# Side-chain changes in a nanobody designed against the antitoxin PezA

Target, PezA from Eubacteriales: MEKMKNEYSKIVGNNIRKYREMNYMNQTELANRIGVKQAAISLYENGDRDPSTEMIYKICDTLQIDFNELFNPIGVL

Starting nanobody (both chains numbered sequentially): QVQLVETGGGLVQAGGSLRLSCATSGFDFRSSFGGWYRQAPGKERELVASIYFDGSTVYADSVKGRFTISRDNAKNTISLEMNSLKPDDTAVYYCNIVIFGDTFTVNWGQGTQVTVSS

Backbone model:
């Protein structure tokens, strides 16, 4: 069953927000650094759009975090 | 197509052990990571453990020191060794696999019941 697919959209989105804020960035600053519009960051963070694998690498590099940290469900569900 | 086959659940007395296995097929296992979640009656589903590409692991606090997750790339399996089982561990345990291509997709097993009697 795919009933829990949205859970990882939320996990990833919540971790993007968490680590963006830990880096003292607003959504516009993150968007500019990874080459998207601010609206795309808002959609990722709310779990309304999943970033592509390529975009995930850009986000991790920009926020200076490990790939695993975006997919860590502890504390973000 | 993507298949996840969970085995190893059952009834066990408190203090006992079980080993869950999630056999996978139909995708490039090396382009995935996975874990185990559980859901007890009347409770929200919770993470039990995850294991990532590099072998690093995350465990729920309630299972640390008692449960061990592992992956076997040769057999395309993710396993959960559960020791010192408690009645509170009673739940349906779900294998979870996140697969990466251009995007990520999330796949869940059907679940296996673990019942720990006092």
């Amino acid at each position: 069953m795919e009933k829990m697919k949205n859970e990882y959209s939320k996990i990833v989105g919540n971790n993007i927000r968490k680590y963006r804020e830990m880096n003292y960035m607003n959504q516009t600053e993150l968007a500019n650094r990874i080459g998207v519009k601010q609206a795309a960051i808002s959609l990722y963070e709310n779990g309304d759009r999943d970033p592509s694998t390529e975009m995930i690498y850009k986000i991790c590099d920009t926020l200076q975090i490990d790939f695993n940290e975006l997919f860590n469900p502890i504390g973000v569900l | 197509q993507v298949q996840l086959v969970e085995t190893g659940g059952g009834l066990v007395q408190a203090g006992g052990s079980l080993r869950l296995s999630c056999a996978t097929s139909g995708f490039d296992f090396r382009s995935s990571f996975g874990g185990w979640y559980r859901q007890a009656p009347g409770k929200e589903r919770e993470l039990v453990a995850s294991i990532y590409f590099d072998g690093s692991t995350v465990y729920a606090d309630s299972v640390k020191g008692r449960f061990t997750i592992s992956r076997d790339n040769a057999k395309n399996t993710i396993s959960l060794e559960m020791n010192s089982l408690k009645p509170d561990d009673t739940a349906v345990y779900y294998c979870n696999i996140v697969i990466f291509g251009d995007t990520f997709t999330v796949n869940w097993g059907q679940g296996t019941q673990v019942t720990v009697s006092s």

All structures and binding outcomes reported here were computed, not measured.

1. The first candidate, p.Val58Leu/p.Thr103Gly, gave a large predicted loss against the starting design. In CDR2, Val58 had rested against target Ile74, whereas leucine met Asn72 instead; CDR3 position 103 remained marginal. Binder Tyr52 lost its hydrogen bond to the backbone of target Phe71, and binder Asp54 and Ser56 lost theirs to target Asn68. New packing around target Phe67 apparently did not compensate, although neither change could be blamed individually.

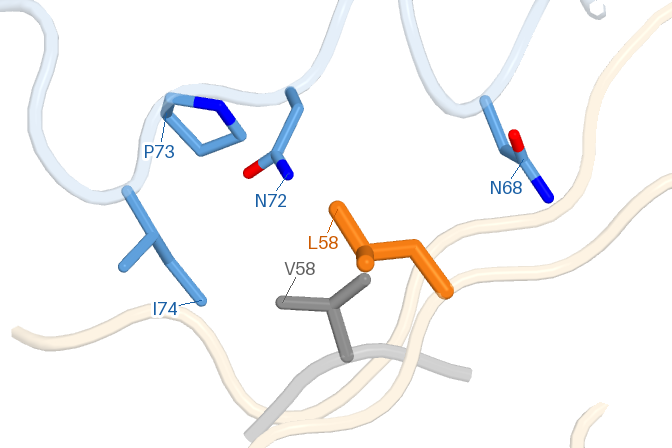
The p.Val58Leu change near target Asn68, Asn72, Pro73 and Ile74, with the old side chain gray, the new one orange and target residues blue. Only one of the repeated predictions is pictured each time, with dashes for its possible hydrogen bonds; the discussion ignores those that don't recur across predictions.

2. The change p.Ser56Leu was predicted to be deleterious. This CDR2 serine had formed a hydrogen bond with target Asn68. Leucine still touched the asparagine but had no polar group to offer its amide, which probably explained the loss.

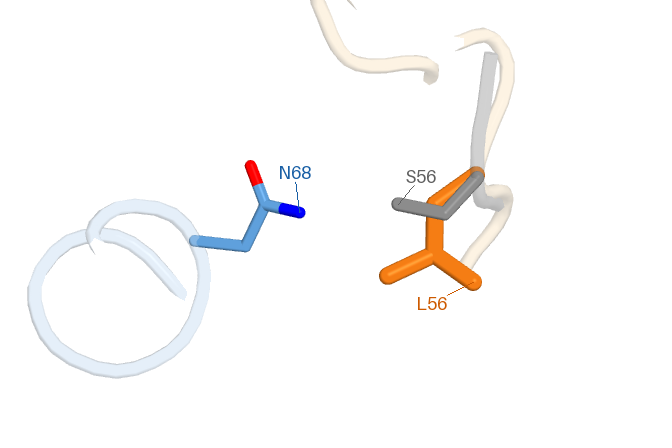
The p.Ser56Leu change beside target Asn68.

3. For p.Asn96Lys, the predicted effect was strongly negative. Asn96, at the base of CDR3, had been hydrogen-bonded to target Tyr8. The candidate could not be placed reliably on the target, so a poor fit of the long, charged lysine was only an inference.

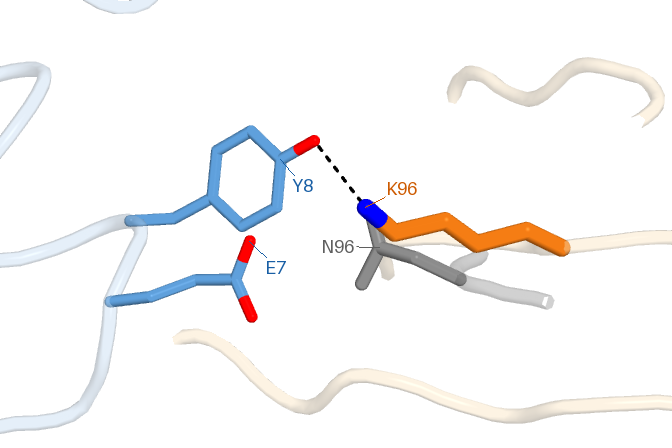
The p.Asn96Lys change near target Glu7 and Tyr8.

4. A large predicted loss followed p.Tyr52Arg/p.Gly101Asp. Binder Tyr52 had lain against target Asn68 and Phe71, while the backbone of Gly101 in CDR3 had bonded to target Thr53. No dependable binding mode emerged. Removing the aromatic ring or restricting the flexible glycine could each have been responsible.

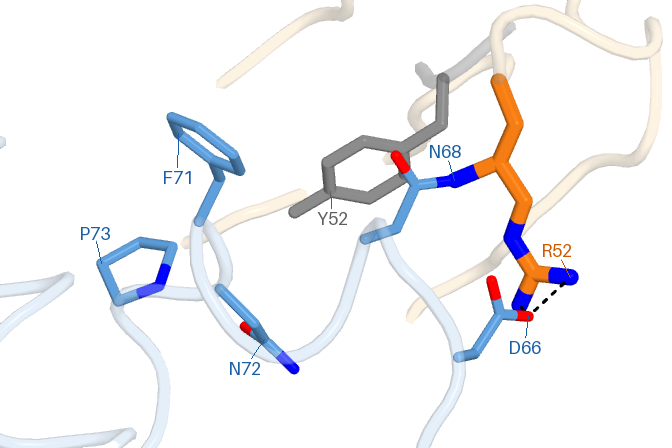
The p.Tyr52Arg change near target Asp66, Asn68, Phe71, Asn72 and Pro73.

5. On its own, p.Val58Arg was predicted to be highly deleterious. Valine had provided a compact, nonpolar partner for target Ile74, and with arginine the complex became uncertain. Since the candidate containing Leu58 had also fared badly, size may have mattered as well as charge.

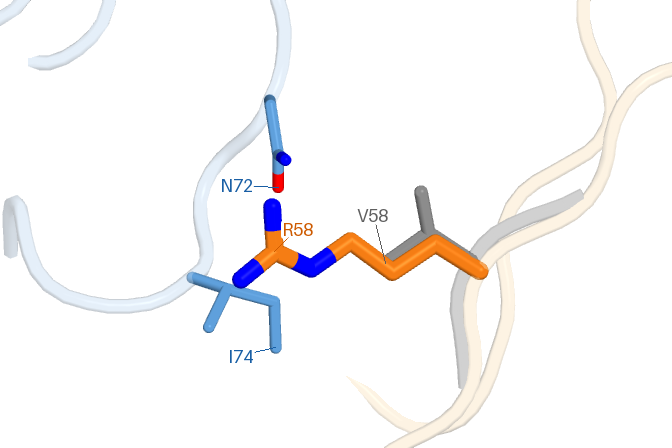
The p.Val58Arg change, laid onto the earlier pose, near target Asn72 and Ile74.

6. The predicted effect of p.Tyr52Thr was markedly negative. Threonine kept contact with target Asn68 but lost both the packing and the backbone hydrogen bond at Phe71. Binder Asp54 and Ser56 no longer bonded to Asn68, and binder Phe33 left target Tyr8. A new bond from binder Thr103 to the backbone of target Pro51 did not offset this, suggesting that Tyr52 supported the surrounding interface.

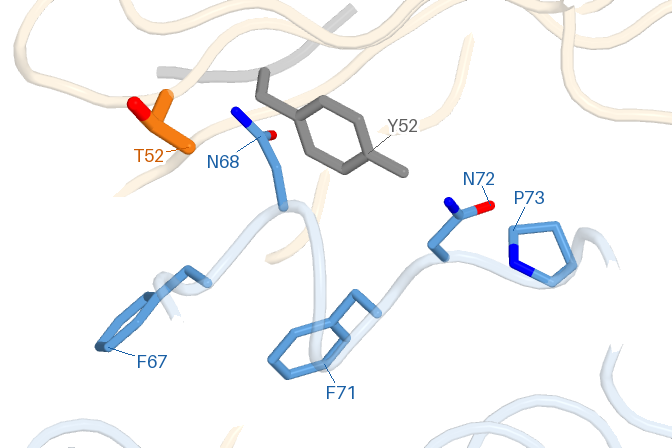
The p.Tyr52Thr change near target Phe67, Asn68, Phe71, Asn72 and Pro73.

7. Combining p.Phe33Leu/p.Val58Arg produced a large predicted loss. Phe33 in CDR1 had contacted the rings of target Tyr8 and Phe71, and Val58 had met Ile74; the new arrangement was unresolved. Because Arg58 alone had been so costly, the candidate said little about leucine at position 33.

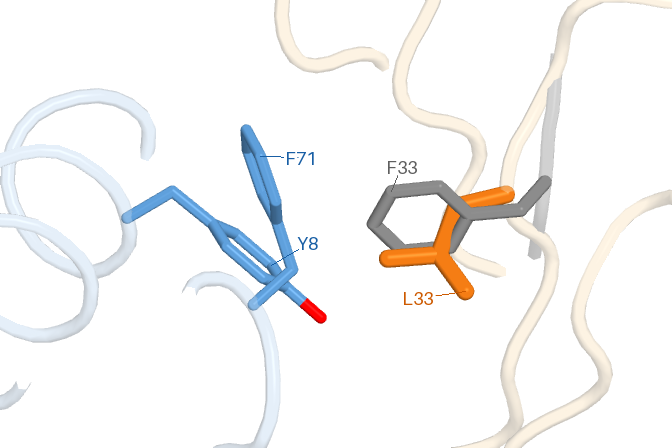
The p.Phe33Leu change, laid onto the earlier pose, near target Tyr8 and Phe71.

8. The candidate p.Asp54Trp/p.Ser56Lys was predicted to be deleterious. Both original CDR2 residues had bonded to target Asn68, although Asp54 sat near the similarly charged target Asp66. In a shifted pose, tryptophan lay against target Tyr57 and lysine formed a salt bridge with Asp66. However, binder Phe33 lost target Tyr8 and Phe71, and framework Tyr37 lost its hydrogen bond to Tyr8. The better charge pairing seemed not to repay the displaced contacts.

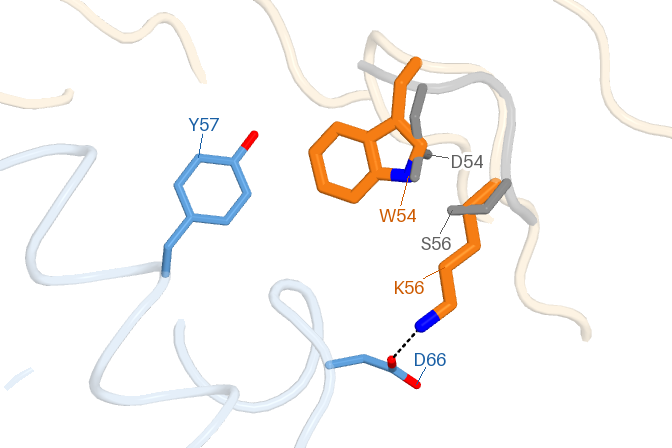
The p.Asp54Trp/p.Ser56Lys changes near target Tyr57 and Asp66, with the old binder laid onto the new pose.

9. With p.Val98Ile/p.Phe104His, the predicted effect was severely negative. In CDR3, Val98 had touched target Tyr8, and Phe104 had nestled among target Tyr8, Val12, Asp50, Ile56 and Phe71. No trustworthy complex was obtained. Histidine was plausibly too polar for this largely hydrophobic site, but crowding by isoleucine could not be excluded.

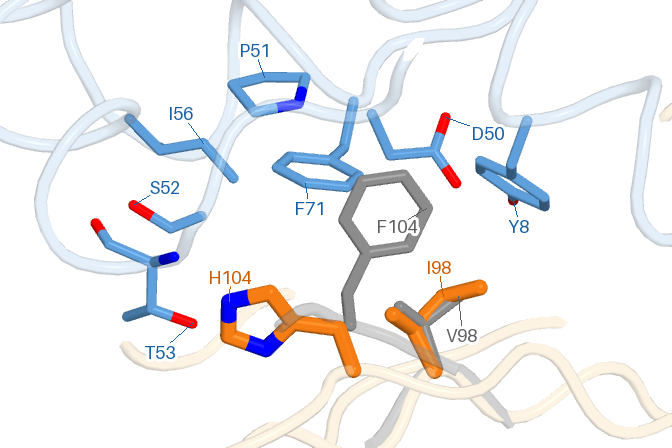
The p.Val98Ile/p.Phe104His changes, laid onto the earlier pose, near target Tyr8, Asp50, Ile56 and Phe71.

10. A large loss was predicted for p.Tyr52Ser/p.Phe100Glu. The pair removed Tyr52 from target Asn68 and Phe71, and the CDR3 ring of Phe100 from target Phe67 and Phe71, leaving the binder's position in doubt. Glutamate would be expected to suit that aromatic surface poorly, although shortening residue 52 had already been damaging by itself.

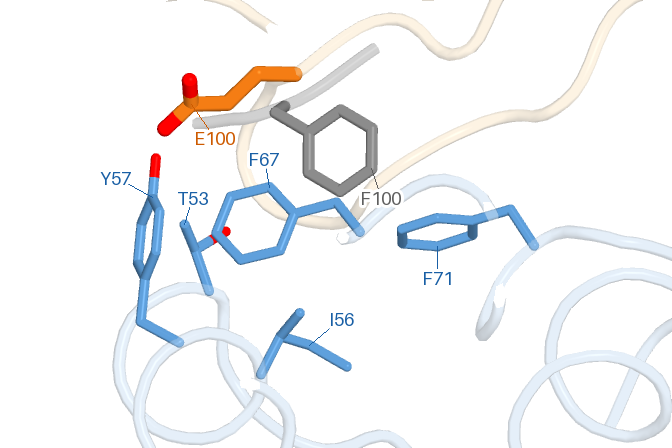
The p.Phe100Glu change near target Thr53, Ile56, Tyr57, Phe67 and Phe71.

11. The changes p.Asp54Leu/p.Asn96Trp were predicted to be strongly deleterious. They replaced the hydrogen-bonding partners of target Asn68 and Tyr8, respectively, with bulkier hydrophobic residues. No reliable contacts could be assigned, and any benefit from removing the charge near target Asp66 was obscured.

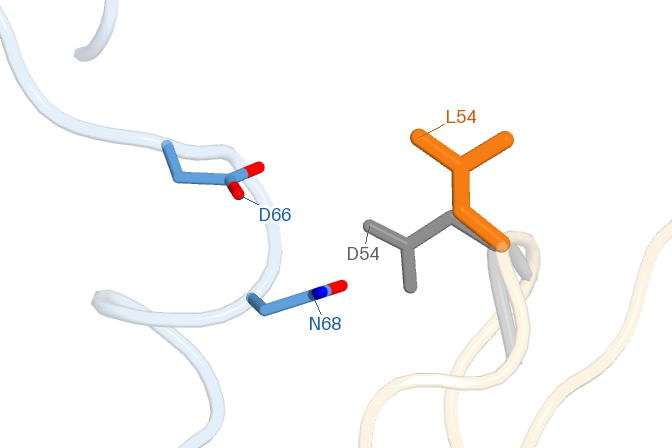
The p.Asp54Leu change, laid onto the earlier pose, near target Asp66 and Asn68.

12. Introducing p.Ser56His led to a predicted loss. Histidine only grazed target Asn68, where serine had made a hydrogen bond, and the bond between binder Tyr37 and target Tyr8 also disappeared. Together with the leucine and lysine candidates, this suggested that position 56 needed small size as well as polarity.

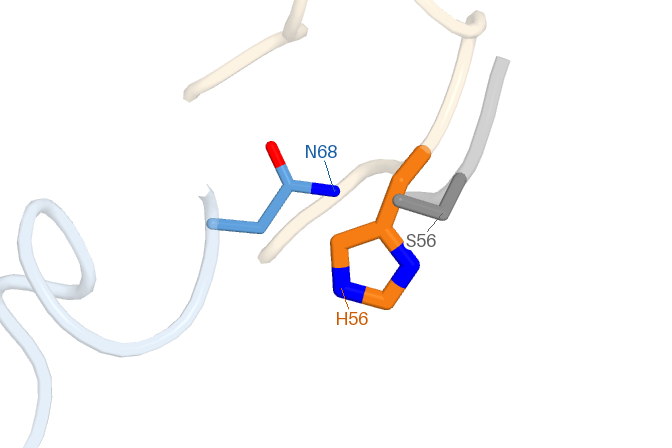
The p.Ser56His change beside target Asn68.

13. For p.Asn96Trp/p.Phe104Glu, the predicted loss was large. Binder Asn96 had bonded to target Tyr8 and Phe104 had occupied the adjoining hydrophobic site; their replacements yielded no credible complex. Tryptophan may have been too bulky, while glutamate would have brought negative charge among nonpolar residues and close to target Asp50. Their effects were not separable.

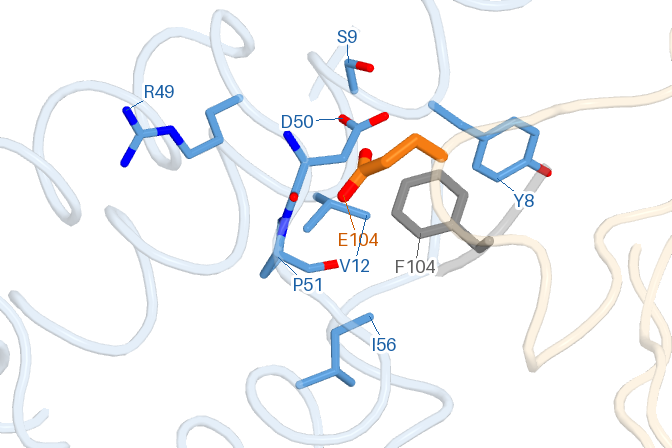
The p.Phe104Glu change, laid onto the earlier pose, near target Tyr8, Val12, Asp50 and Ile56.

14. The pair p.Tyr52Phe/p.Val106Ile had a strongly negative predicted effect. Phenylalanine retained the ring but lacked the hydroxyl available to bond with the backbone of target Phe71, while isoleucine enlarged a CDR3 residue lying against target Lys5 and Tyr8. The binding mode was uncertain. A need for the hydroxyl on a full-length ring would fit every change at position 52, but Ile106 may have contributed.

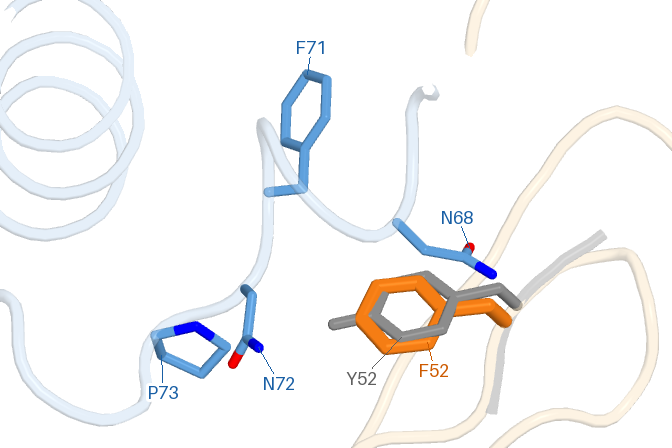
The p.Tyr52Phe change near target Asn68, Phe71, Asn72 and Pro73.

15. The candidate p.Asp102Ala/p.Thr103Gln was predicted to be beneficial and replaced the starting design as the running best. Residue 102 in CDR3 bonded to target Thr53 through its backbone, so alanine preserved the interaction. Thr103 had skimmed target Ser52 and Thr53, and glutamine only brushed Thr53. These contacts did not explain the gain, and neither change was tested alone.

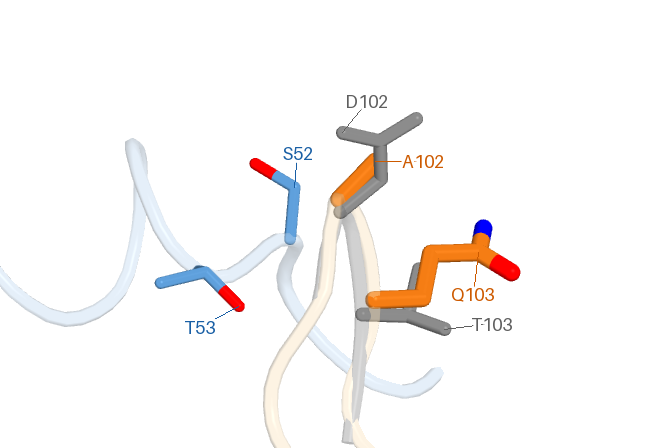
The p.Asp102Ala/p.Thr103Gln changes beside target Ser52 and Thr53.

16. Added to the running best, p.Ser50Leu gave a predicted gain and was retained. This CDR2 serine had made only a glancing contact with target Tyr8, whereas leucine reached target Pro73. It probably extended the nonpolar surface that framework Leu47 presented to that proline, without sacrificing a hydrogen bond.

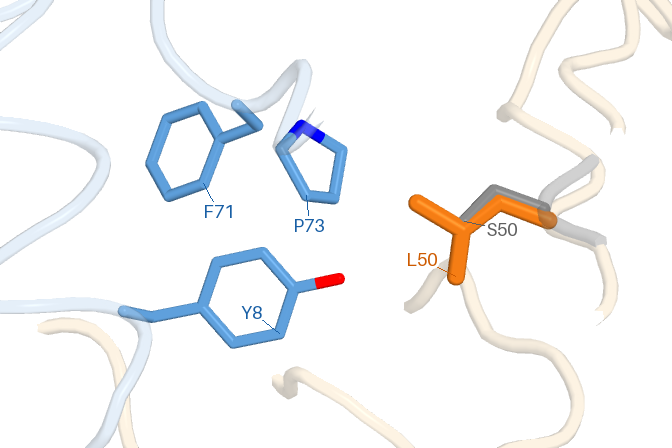
The p.Ser50Leu change near target Tyr8, Phe71 and Pro73.

The best design overall carried p.Ser50Leu/p.Asp102Ala/p.Thr103Gln, with a confidently modelled interface and a large predicted gain over the start. Its sequence was: QVQLVETGGGLVQAGGSLRLSCATSGFDFRSSFGGWYRQAPGKERELVALIYFDGSTVYADSVKGRFTISRDNAKNTISLEMNSLKPDDTAVYYCNIVIFGAQFTVNWGQGTQVTVSS

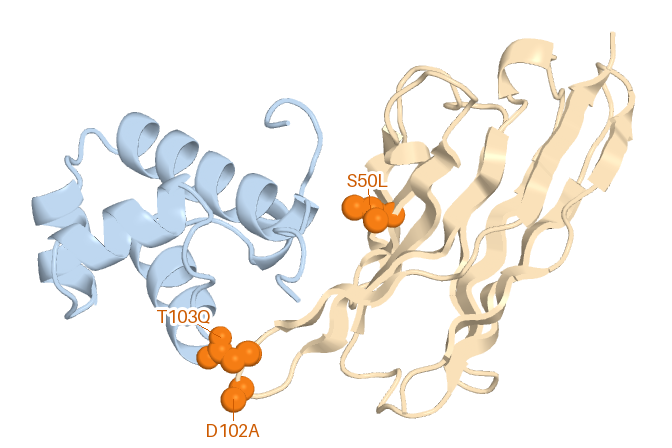
The final complex, with the target pale blue, the binder pale orange and the changed side chains as orange spheres.

The predictions favored a binder that covered PezA's aromatic residues with rings of its own: Phe33 against target Tyr8 and Phe71, Phe100 against Phe67 and Phe71, and Phe104 against Ile56 and Phe71. These phenylalanines were changed only in pairs with other residues, so their individual importance remained inferred. Target Pro73 and Ile74 suited aliphatic partners, namely binder Leu47, Leu50 and the compact Val58.

Among polar contacts, the predictions favored tyrosine at binder position 52 for the backbone of target Phe71, the short Asp54 and Ser56 for target Asn68, and Tyr37 for target Tyr8. Asparagine was preferred at binder position 96, although its bond to Tyr8 was not evident in the final model. Target Thr53 was held by the backbone of binder residues 101 and 102, leaving some freedom in the side chains at 102 and 103. The changes to avoid, on these predictions, were enlarging binder residues 56, 58 or 96, replacing Tyr52, and bringing charge onto the hydrophobic surface.